Editing a nanobody against a cyanobacterial Hfq-related protein

An arginine on one of the target's strands was the most distinctive residue of this site, a long, positively charged side chain among alanines, branched hydrophobic residues and polar neighbours. The target was an Hfq-related domain-containing protein from Cyanophyceae, and the binder was a nanobody. All structures and all gains or losses in binding came from computation, and none was checked by experiment.

Target sequence: MAITDFDTSLPSIRQVQNLIKQAAALDFKLVTGDLIKGRILWQDPDCICVVDENSQQITIWKSAIAYFKSVNG

Starting nanobody: QVQLVESGGGLVQSGDSLRLSCTASGRSISDYILGWYRQAPGKRRELVADIGTADSTLYADSVKGRFTISRDNTKDTVYLQMNSLKPEDTAVYYCNAVRIGESAQYWGKGTQVTVSS

A model of the two together, with the target as the first chain:
């Protein structure tokens, strides 16, 4: 299985790239109903890694995310 | 390798203010999510505040309006201004740094804050 770059022409990939660079605070709603609050550390084609409010790094498969949004201030 | 050193803790009275500092050595902090956590005896360590690389901040509900986190990348230092302190704020306060793009994270040894009534 080859390691491939993301298609960075996709708006969703670019959005996540910018959120990582900014270390923006986000709420993630998972398809399981769980809510994760944290900042994205990295992504690959299938996953994102989020550091949460307990400084725990959580790898989330992208397909398990229902939506995410900014923690508005 | 990053080393974190906290300072500014101490014994104060209820209603007083303290400012904690955490200075990093080894690397610039500009790529790090920086945070303050605290742990009281017999309790789990909890987030107090953190600040992202673009200065986005999060606060625990119990400290909103009283505490302010800030960073100075030119001094490789993160601060926690703690106003209107309460006995419930008594804890060891730890500095934390997590670098974006990596899994590495670092903790300071902590500084004691004690608030008497």
């Amino acid at each position: 299985m080859a390691i491939t770059d993301f298609d960075t022409s996709l708006p969703s990939i670019r959005q996540v790239q910018n959120l990582i660079k900014q270390a923006a605070a986000l709420d993630f709603k998972l398809v399981t109903g769980d809510l994760i609050k944290g900042r994205i550390l990295w992504q690959d084609p299938d996953c994102i890694c989020v550091v949460d409010e307990n400084s725990q790094q959580i790898t989330i498969w992208k397909s398990a995310i229902a939506y995410f949004k900014s923690v508005n201030g | 390798q990053v080393q974190l050193v906290e300072s500014g803790g101490g014994l104060v009275q209820s209603g007083d203010s303290l400012r904690l500092s955490c200075t990093a050595s080894g690397r610039s902090i500009s790529d790090y999510i920086l945070g303050w956590y605290r742990q009281a005896p017999g309790k789990r360590r909890e987030l107090v505040a953190d600040i992202g690389t673009a200065d986005s901040t999060l606060y625990a509900d119990s400290v909103k309006g009283r505490f302010t986190i800030s960073r100075d990348n030119t001094k490789d230092t993160v601060y926690l201004q703690m106003n209107s302190l309460k006995p419930e704020d008594t804890a060891v306060y730890y500095c934390n740094a997590v670098r974006i793009g990596e899994s590495a994270q670092y903790w300071g040894k902590g500084t004691q804050v004690t608030v008497s009534s």

Numbering runs sequentially along each chain and follows no antibody scheme. Each step edited the parent sequence, meaning the best design so far, and was compared with it. Edits were carried forward only where stated. Edited residues always belong to the binder.

Step 1. D50P replaced a CDR2 aspartate that formed a salt bridge with the target's R39. Predicted affinity fell sharply, and no reliable bound arrangement emerged. Proline has neither a charge nor a backbone NH, so it probably gave up the ion pair and disturbed the local backbone as well.

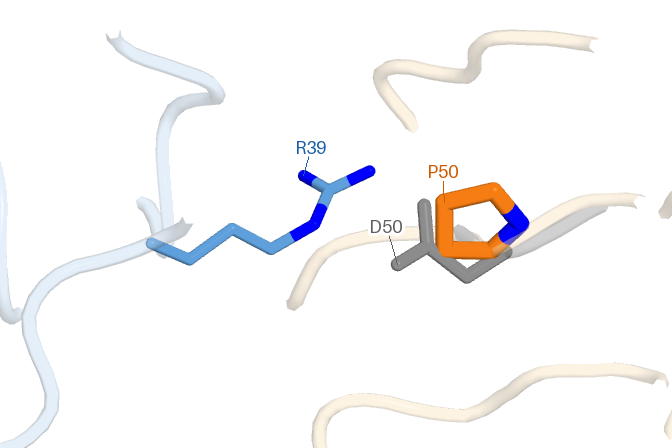
D50P laid onto the parent's pose beside target R39, with the old side chain gray, the new one orange and target residues blue. Dashes in these pictures mark polar contacts in a single prediction; the text goes by what most predictions agree on, which may be fewer bonds.

Step 2. I33G and I100Q changed two isoleucines: I33 in CDR1 lay against target A23 and R39, and I100 in CDR3 against target I20 and K21. The modelled interface deteriorated severely, leaving the binder's position uncertain. Lost hydrophobic packing was a plausible cause, though the two edits could not be separated.

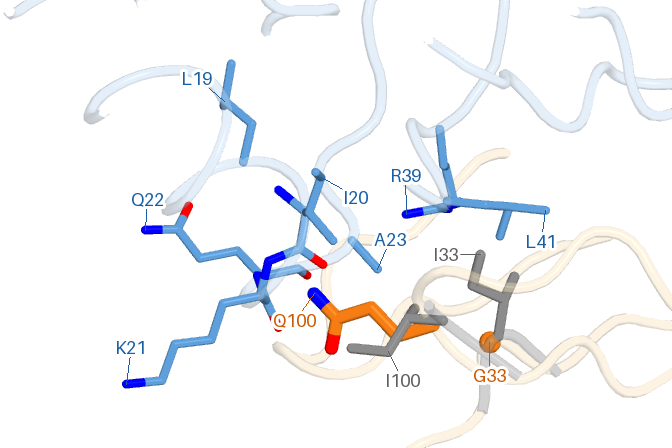
I33G and I100Q laid onto the parent's pose, near target I20, K21, A23 and R39.

Step 3. D50Q put a neutral amide in place of the aspartate paired with target R39. The edit was predicted to impair binding. Q50 still hydrogen-bonded to R39 and rested against it, while binder L58 lost target V71 and binder Y37 gained a bond to the backbone of target E53. As with proline, the charge was gone, suggesting that a neutral hydrogen bond could not replace the salt bridge.

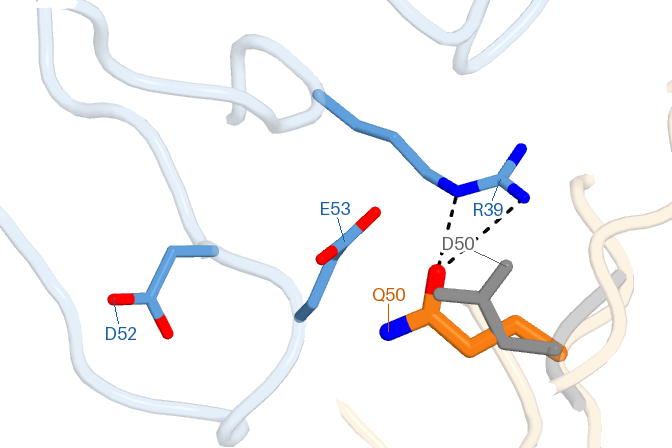
D50Q with target R39, D52 and E53.

Step 4. G101Y and S103H enlarged two CDR3 residues whose backbones bonded to target L41 and Q57, respectively. Predicted affinity fell. Both bonds survived, Y101 reached target I20, and H103 packed and hydrogen-bonded with target W42. However, binder Y37 lost its bond to the target's S55 backbone, and binder L47 and T53 lost packing. The added bulk may have shifted the nanobody at the expense of existing contacts.

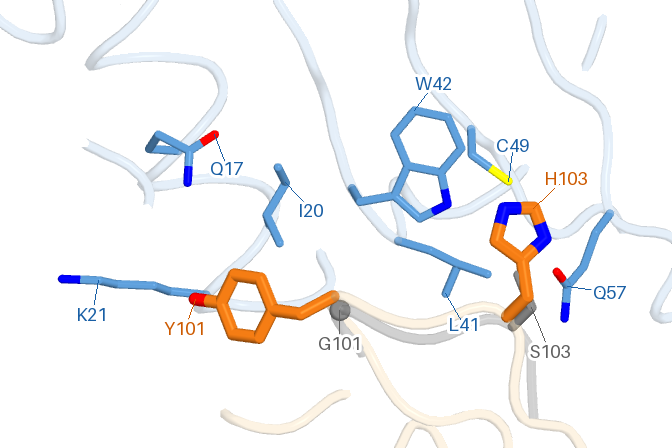
G101Y and S103H with target I20, L41, W42 and Q57.

Step 5. D31N altered a CDR1 residue with no lasting target contact, and A54Y a CDR2 alanine that touched target Q22 and shared a backbone hydrogen bond with it. The modelled interface improved, and both edits entered the parent sequence. N31 remained uninvolved, while Y54 gave up the backbone bond but lay against target K21 and Q22. An aromatic ring suits the long aliphatic stems of these helix residues, making it the likelier contributor, although it was not tested alone.

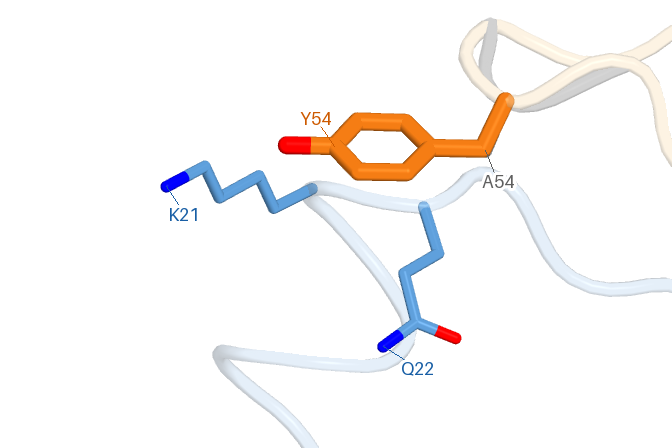
A54Y with target K21 and Q22.

Step 6. L58I changed a CDR2 leucine resting on target A25 and V71, and G101S the glycine bonded to the target's L41 backbone. Together they were expected to hurt binding. I58 kept A25 but traded V71 for R39, S101 retained the backbone bond, and binder S103 added a bond to target Q57. Isoleucine's earlier branch may have fitted less well, or position 101 may have needed glycine's flexibility.

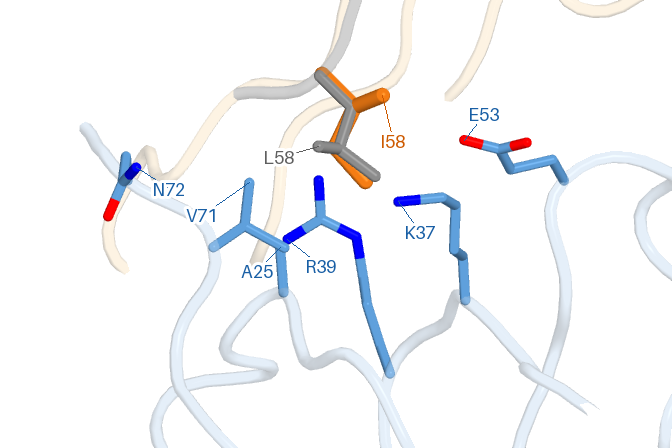
L58I with target A25, R39 and V71.

Step 7. T57A shortened a CDR2 threonine that only grazed target R39 and N72, and I100P replaced the isoleucine lying on target I20 and K21. Predicted affinity dropped steeply, and the complex could not be modelled with confidence. Proline was the stronger suspect, since it could both reduce packing and constrain CDR3 beside its backbone bond to the target.

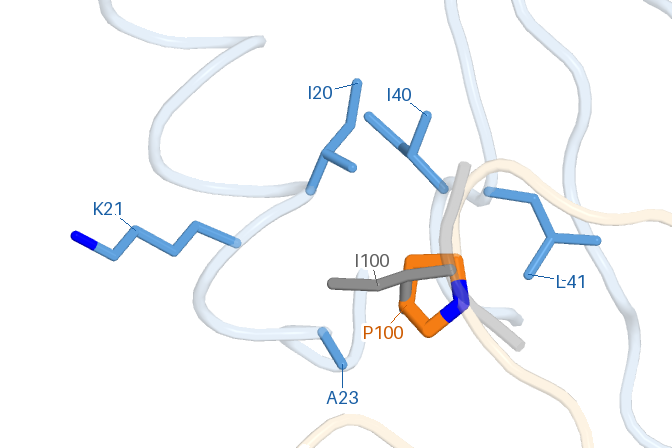
I100P with target I20, K21, I40 and L41.

Step 8. S56W placed a large ring at a CDR2 serine whose backbone bonded to target R39. The modelled interface deteriorated. W56 kept that bond and covered target A24, A25 and S70, but binder T53 lost its hold on target Q22 and A23, and binder L58 lost target V71. The tryptophan apparently gained its contacts by displacing its neighbours.

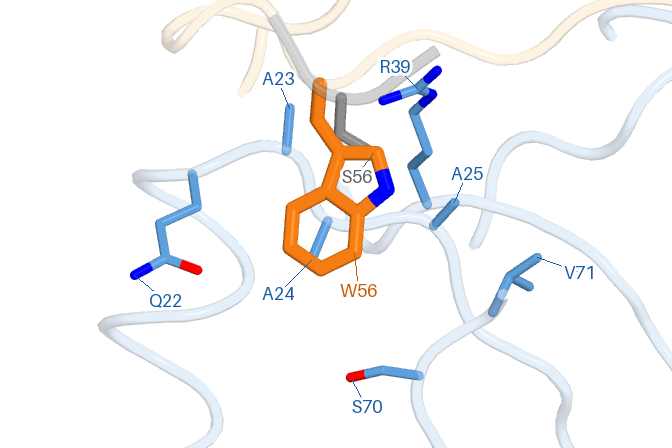
S56W with target A24, A25, R39 and S70.

Step 9. I33L reshaped the side chain packed against target A23 and R39, while G52D added an acid at a CDR2 glycine that skimmed target Q22, A23 and R39. The pair was predicted to impair binding greatly, and no dependable complex resulted. Despite the nearby arginine, there may have been no room for an aspartate, though the leucine could also have contributed.

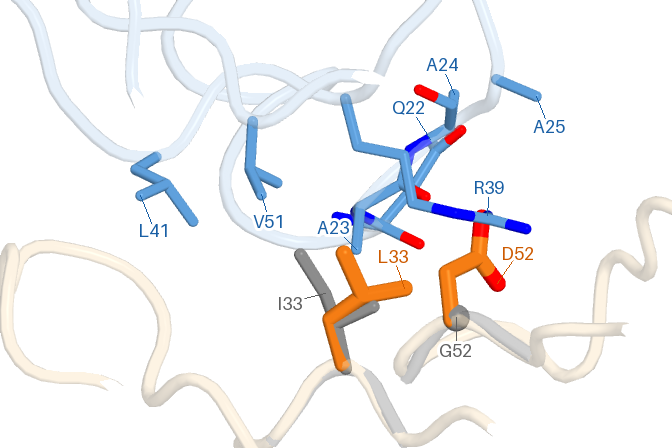
I33L and G52D laid onto the parent's pose, near target Q22, A23 and R39.

Step 10. S56N changed the serine whose backbone held target R39, and I100P the isoleucine against target I20 and K21. The modelled interface deteriorated badly, with no convincing placement of the binder. This second appearance of P100 strengthened the suspicion against proline without clearing asparagine.

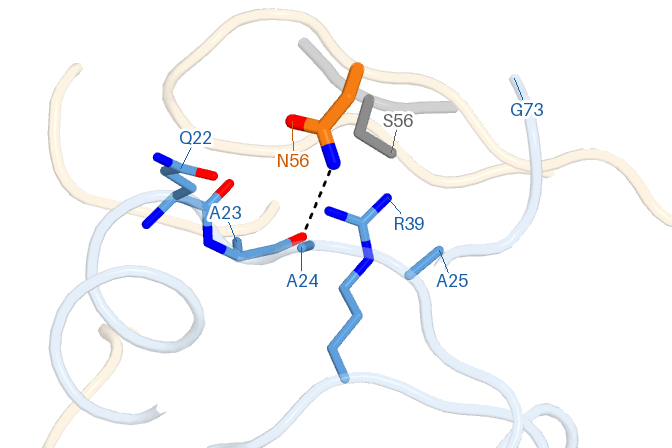
S56N with target Q22, A24, A25 and R39.

Step 11. S103G removed the side chain of a CDR3 serine that bonded to target Q57 through its backbone. Predicted affinity rose, and G103 joined the parent sequence. The bond persisted, while binder T53 lost packing with target A23 and binder I100 with target K21. These contacts did not explain the gain; perhaps glycine let the loop settle with less strain.

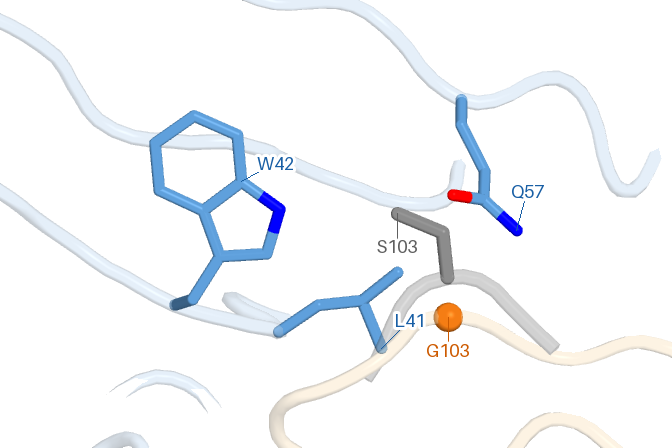
S103G with target L41, W42 and Q57.

Step 12. S56R and T57Y enlarged adjacent CDR2 residues, the first bonded through its backbone to target R39 and the second just brushing it. The combination was expected to hurt binding. R56 kept the backbone bond, hydrogen-bonded to target Q22 and packed against Q22 and A24, while Y57 remained peripheral. Crowding, or a positive charge close to R39, may have outweighed the new contacts.

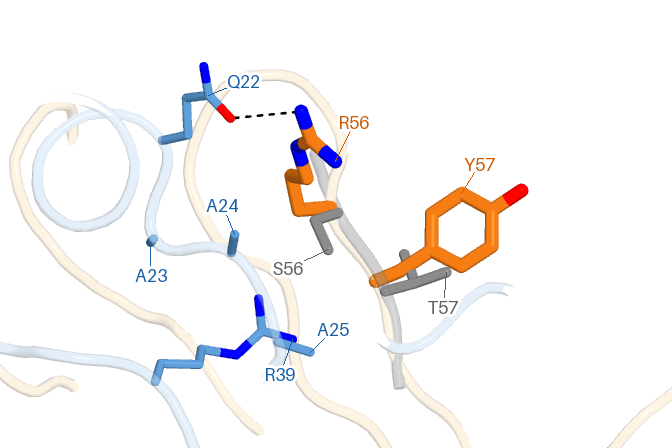
S56R and T57Y with target Q22, A24 and R39.

Step 13. N96S shortened a CDR3 asparagine hydrogen-bonded to target S55, and E102D a CDR3 glutamate with no regular target contact. Predicted affinity was essentially unchanged, and the parent sequence stayed. S96 no longer reached the target, and D102 only grazed target W42. Binder Y37 lost target N54 and its bond to the S55 backbone, but binder Q105 gained a bond to target Q57, possibly in compensation.

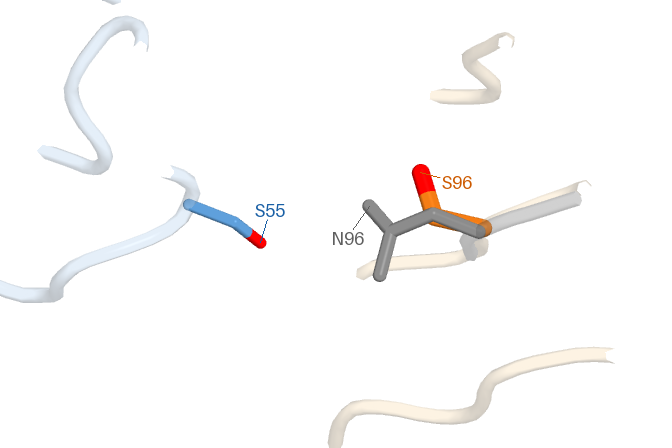
N96S with target S55.

Step 14. D55G in CDR2 and E102D in CDR3 changed two acidic residues, neither in steady contact with the target. They were predicted to improve binding and became part of the parent sequence. G55 made no lasting contact, D102 brushed target W42, and binder T53 regained target A23. Glycine may have eased the CDR2 turn, but neither edit was isolated.

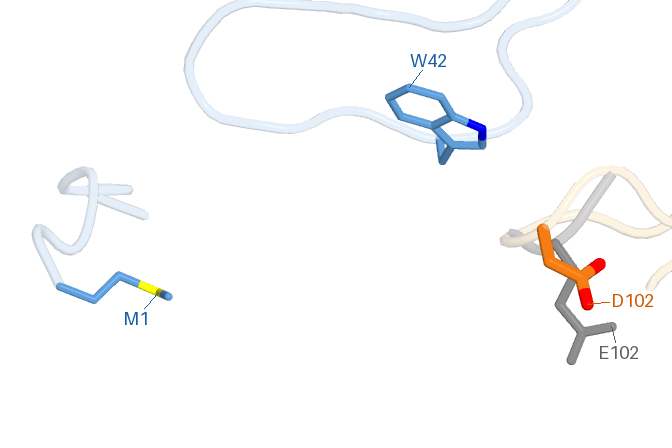
E102D with target M1 and W42.

Step 15. S56D put an acid at the serine whose backbone bonded to target R39, and I100V trimmed an isoleucine that by now only skimmed target I20, A23, I40 and L41. Predicted affinity fell a long way, and the binder found no well-defined position. Either aspartate suited CDR2 poorly, or I100 mattered more than its light contacts implied, or both.

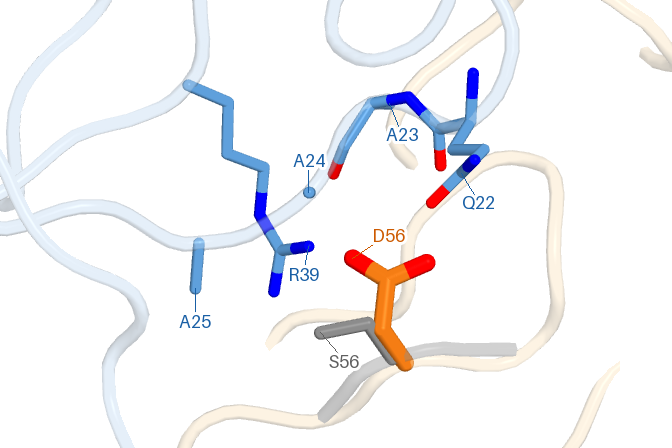
S56D laid onto the parent's pose, near target A24, A25 and R39.

Step 16. G101S and G103L added side chains to the CDR3 glycines whose backbones bonded to target L41 and Q57. The modelled interface deteriorated drastically, with no trustworthy complex to inspect. The loop probably needed little bulk here to approach the target's strands, consistent with steps 4, 6 and 11.

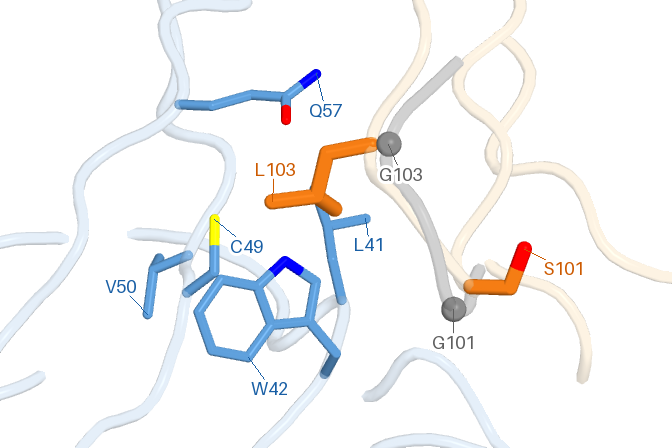
G101S and G103L laid onto the parent's pose, near target L41, W42 and Q57.

Step 17. T53D replaced a CDR2 threonine that bonded to the backbone of target K21 and Q22 and packed against A23; S56D replaced the serine whose backbone held target R39. The edits were expected to hurt binding severely. D53 kept only glancing contacts, although D56 retained R39 and added bonds to target N72 and the A25 backbone. Threonine's hydroxyl can donate a hydrogen bond to backbone carbonyls, whereas a charged aspartate cannot, which may explain much of the loss.

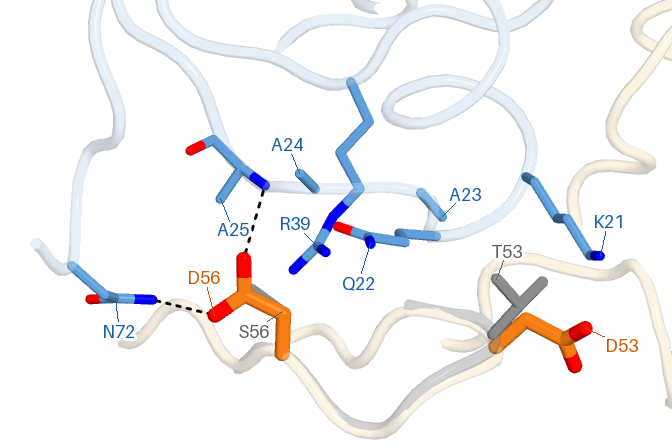
T53D and S56D with target K21, Q22, A25, R39 and N72.

Step 18. G52L filled the space at the glycine skimming target Q22, A23 and R39, and G103D changed the glycine bonded to target Q57. Predicted affinity plunged, and the binding arrangement was unresolved. Each position had now fared poorly with both an acidic and a hydrophobic replacement, hinting at a shortage of space, though always alongside another edit.

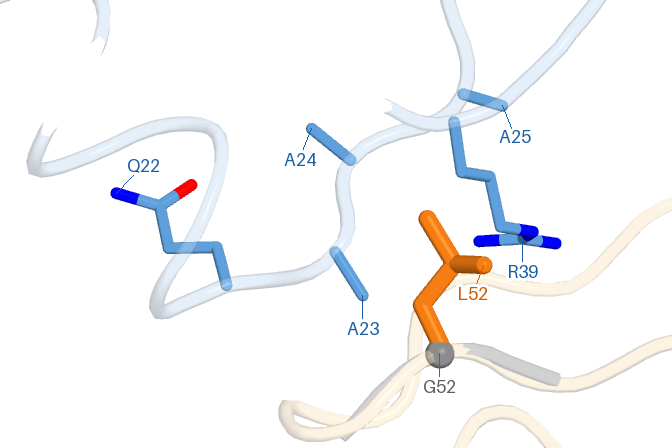
G52L laid onto the parent's pose, near target Q22, A23 and R39.

Step 19. L58Y replaced the leucine nestled against target A25, K37 and V71, and N96G removed the side chain bonded to target S55. The modelled interface deteriorated. Y58 merely brushed target R39 and E53, and G96 made no steady contact. Binder Y37 lost its packing on target N54 and S55 and traded its bond to the S55 backbone for one to the side chain. Since losing the N96 bond had seemed tolerable in step 13, the lost leucine packing was the likelier cause.

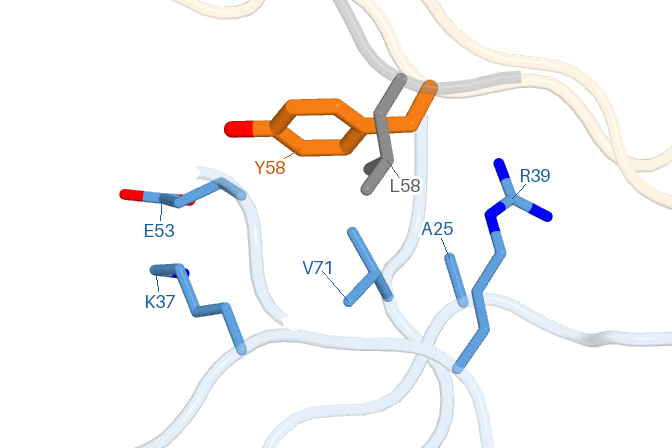
L58Y with target A25, K37, R39, E53 and V71.

The best design was the one from step 14, carrying D31N, A54Y, D55G, E102D and S103G. Its interface was modelled confidently, and its predicted binding was far better than that of the starting nanobody.

Final nanobody: QVQLVESGGGLVQSGDSLRLSCTASGRSISNYILGWYRQAPGKRRELVADIGTYGSTLYADSVKGRFTISRDNTKDTVYLQMNSLKPEDTAVYYCNAVRIGDGAQYWGKGTQVTVSS

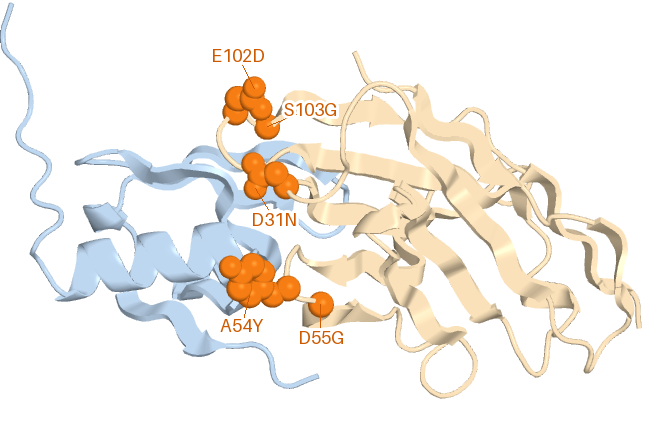
The whole final complex, with the target pale blue, the binder pale orange and side chains that differ from the start as orange spheres.

The predictions favored a binder that met target R39 with a negative charge at D50, hydrophobic packing from I33 and a backbone bond from a small S56. Beside the target's K21 and Q22, they favored a hydrogen-bond donor at binder T53 and, less certainly, an aromatic ring at Y54. Binder L58 suited the patch formed by target A25, K37 and V71.

In CDR3, the predictions favored glycines at 101 and 103, bonding through their backbones to target L41 and Q57, with V98 against L41 and isoleucine retained at 100. Binder Y37, N96, Q105 and W107 surrounded target S55, and binder L47 lay against target E53; of these, only N96 was varied.

The changes to avoid were removing the charge at binder position 50, placing proline at 50 or 100 or an acid at 53, and enlarging 52, 56, 101 or 103, although much of that evidence came from paired edits. Extra contacts repeatedly came with weaker predicted binding, so the models favored preserving a close backbone fit over adding bulk.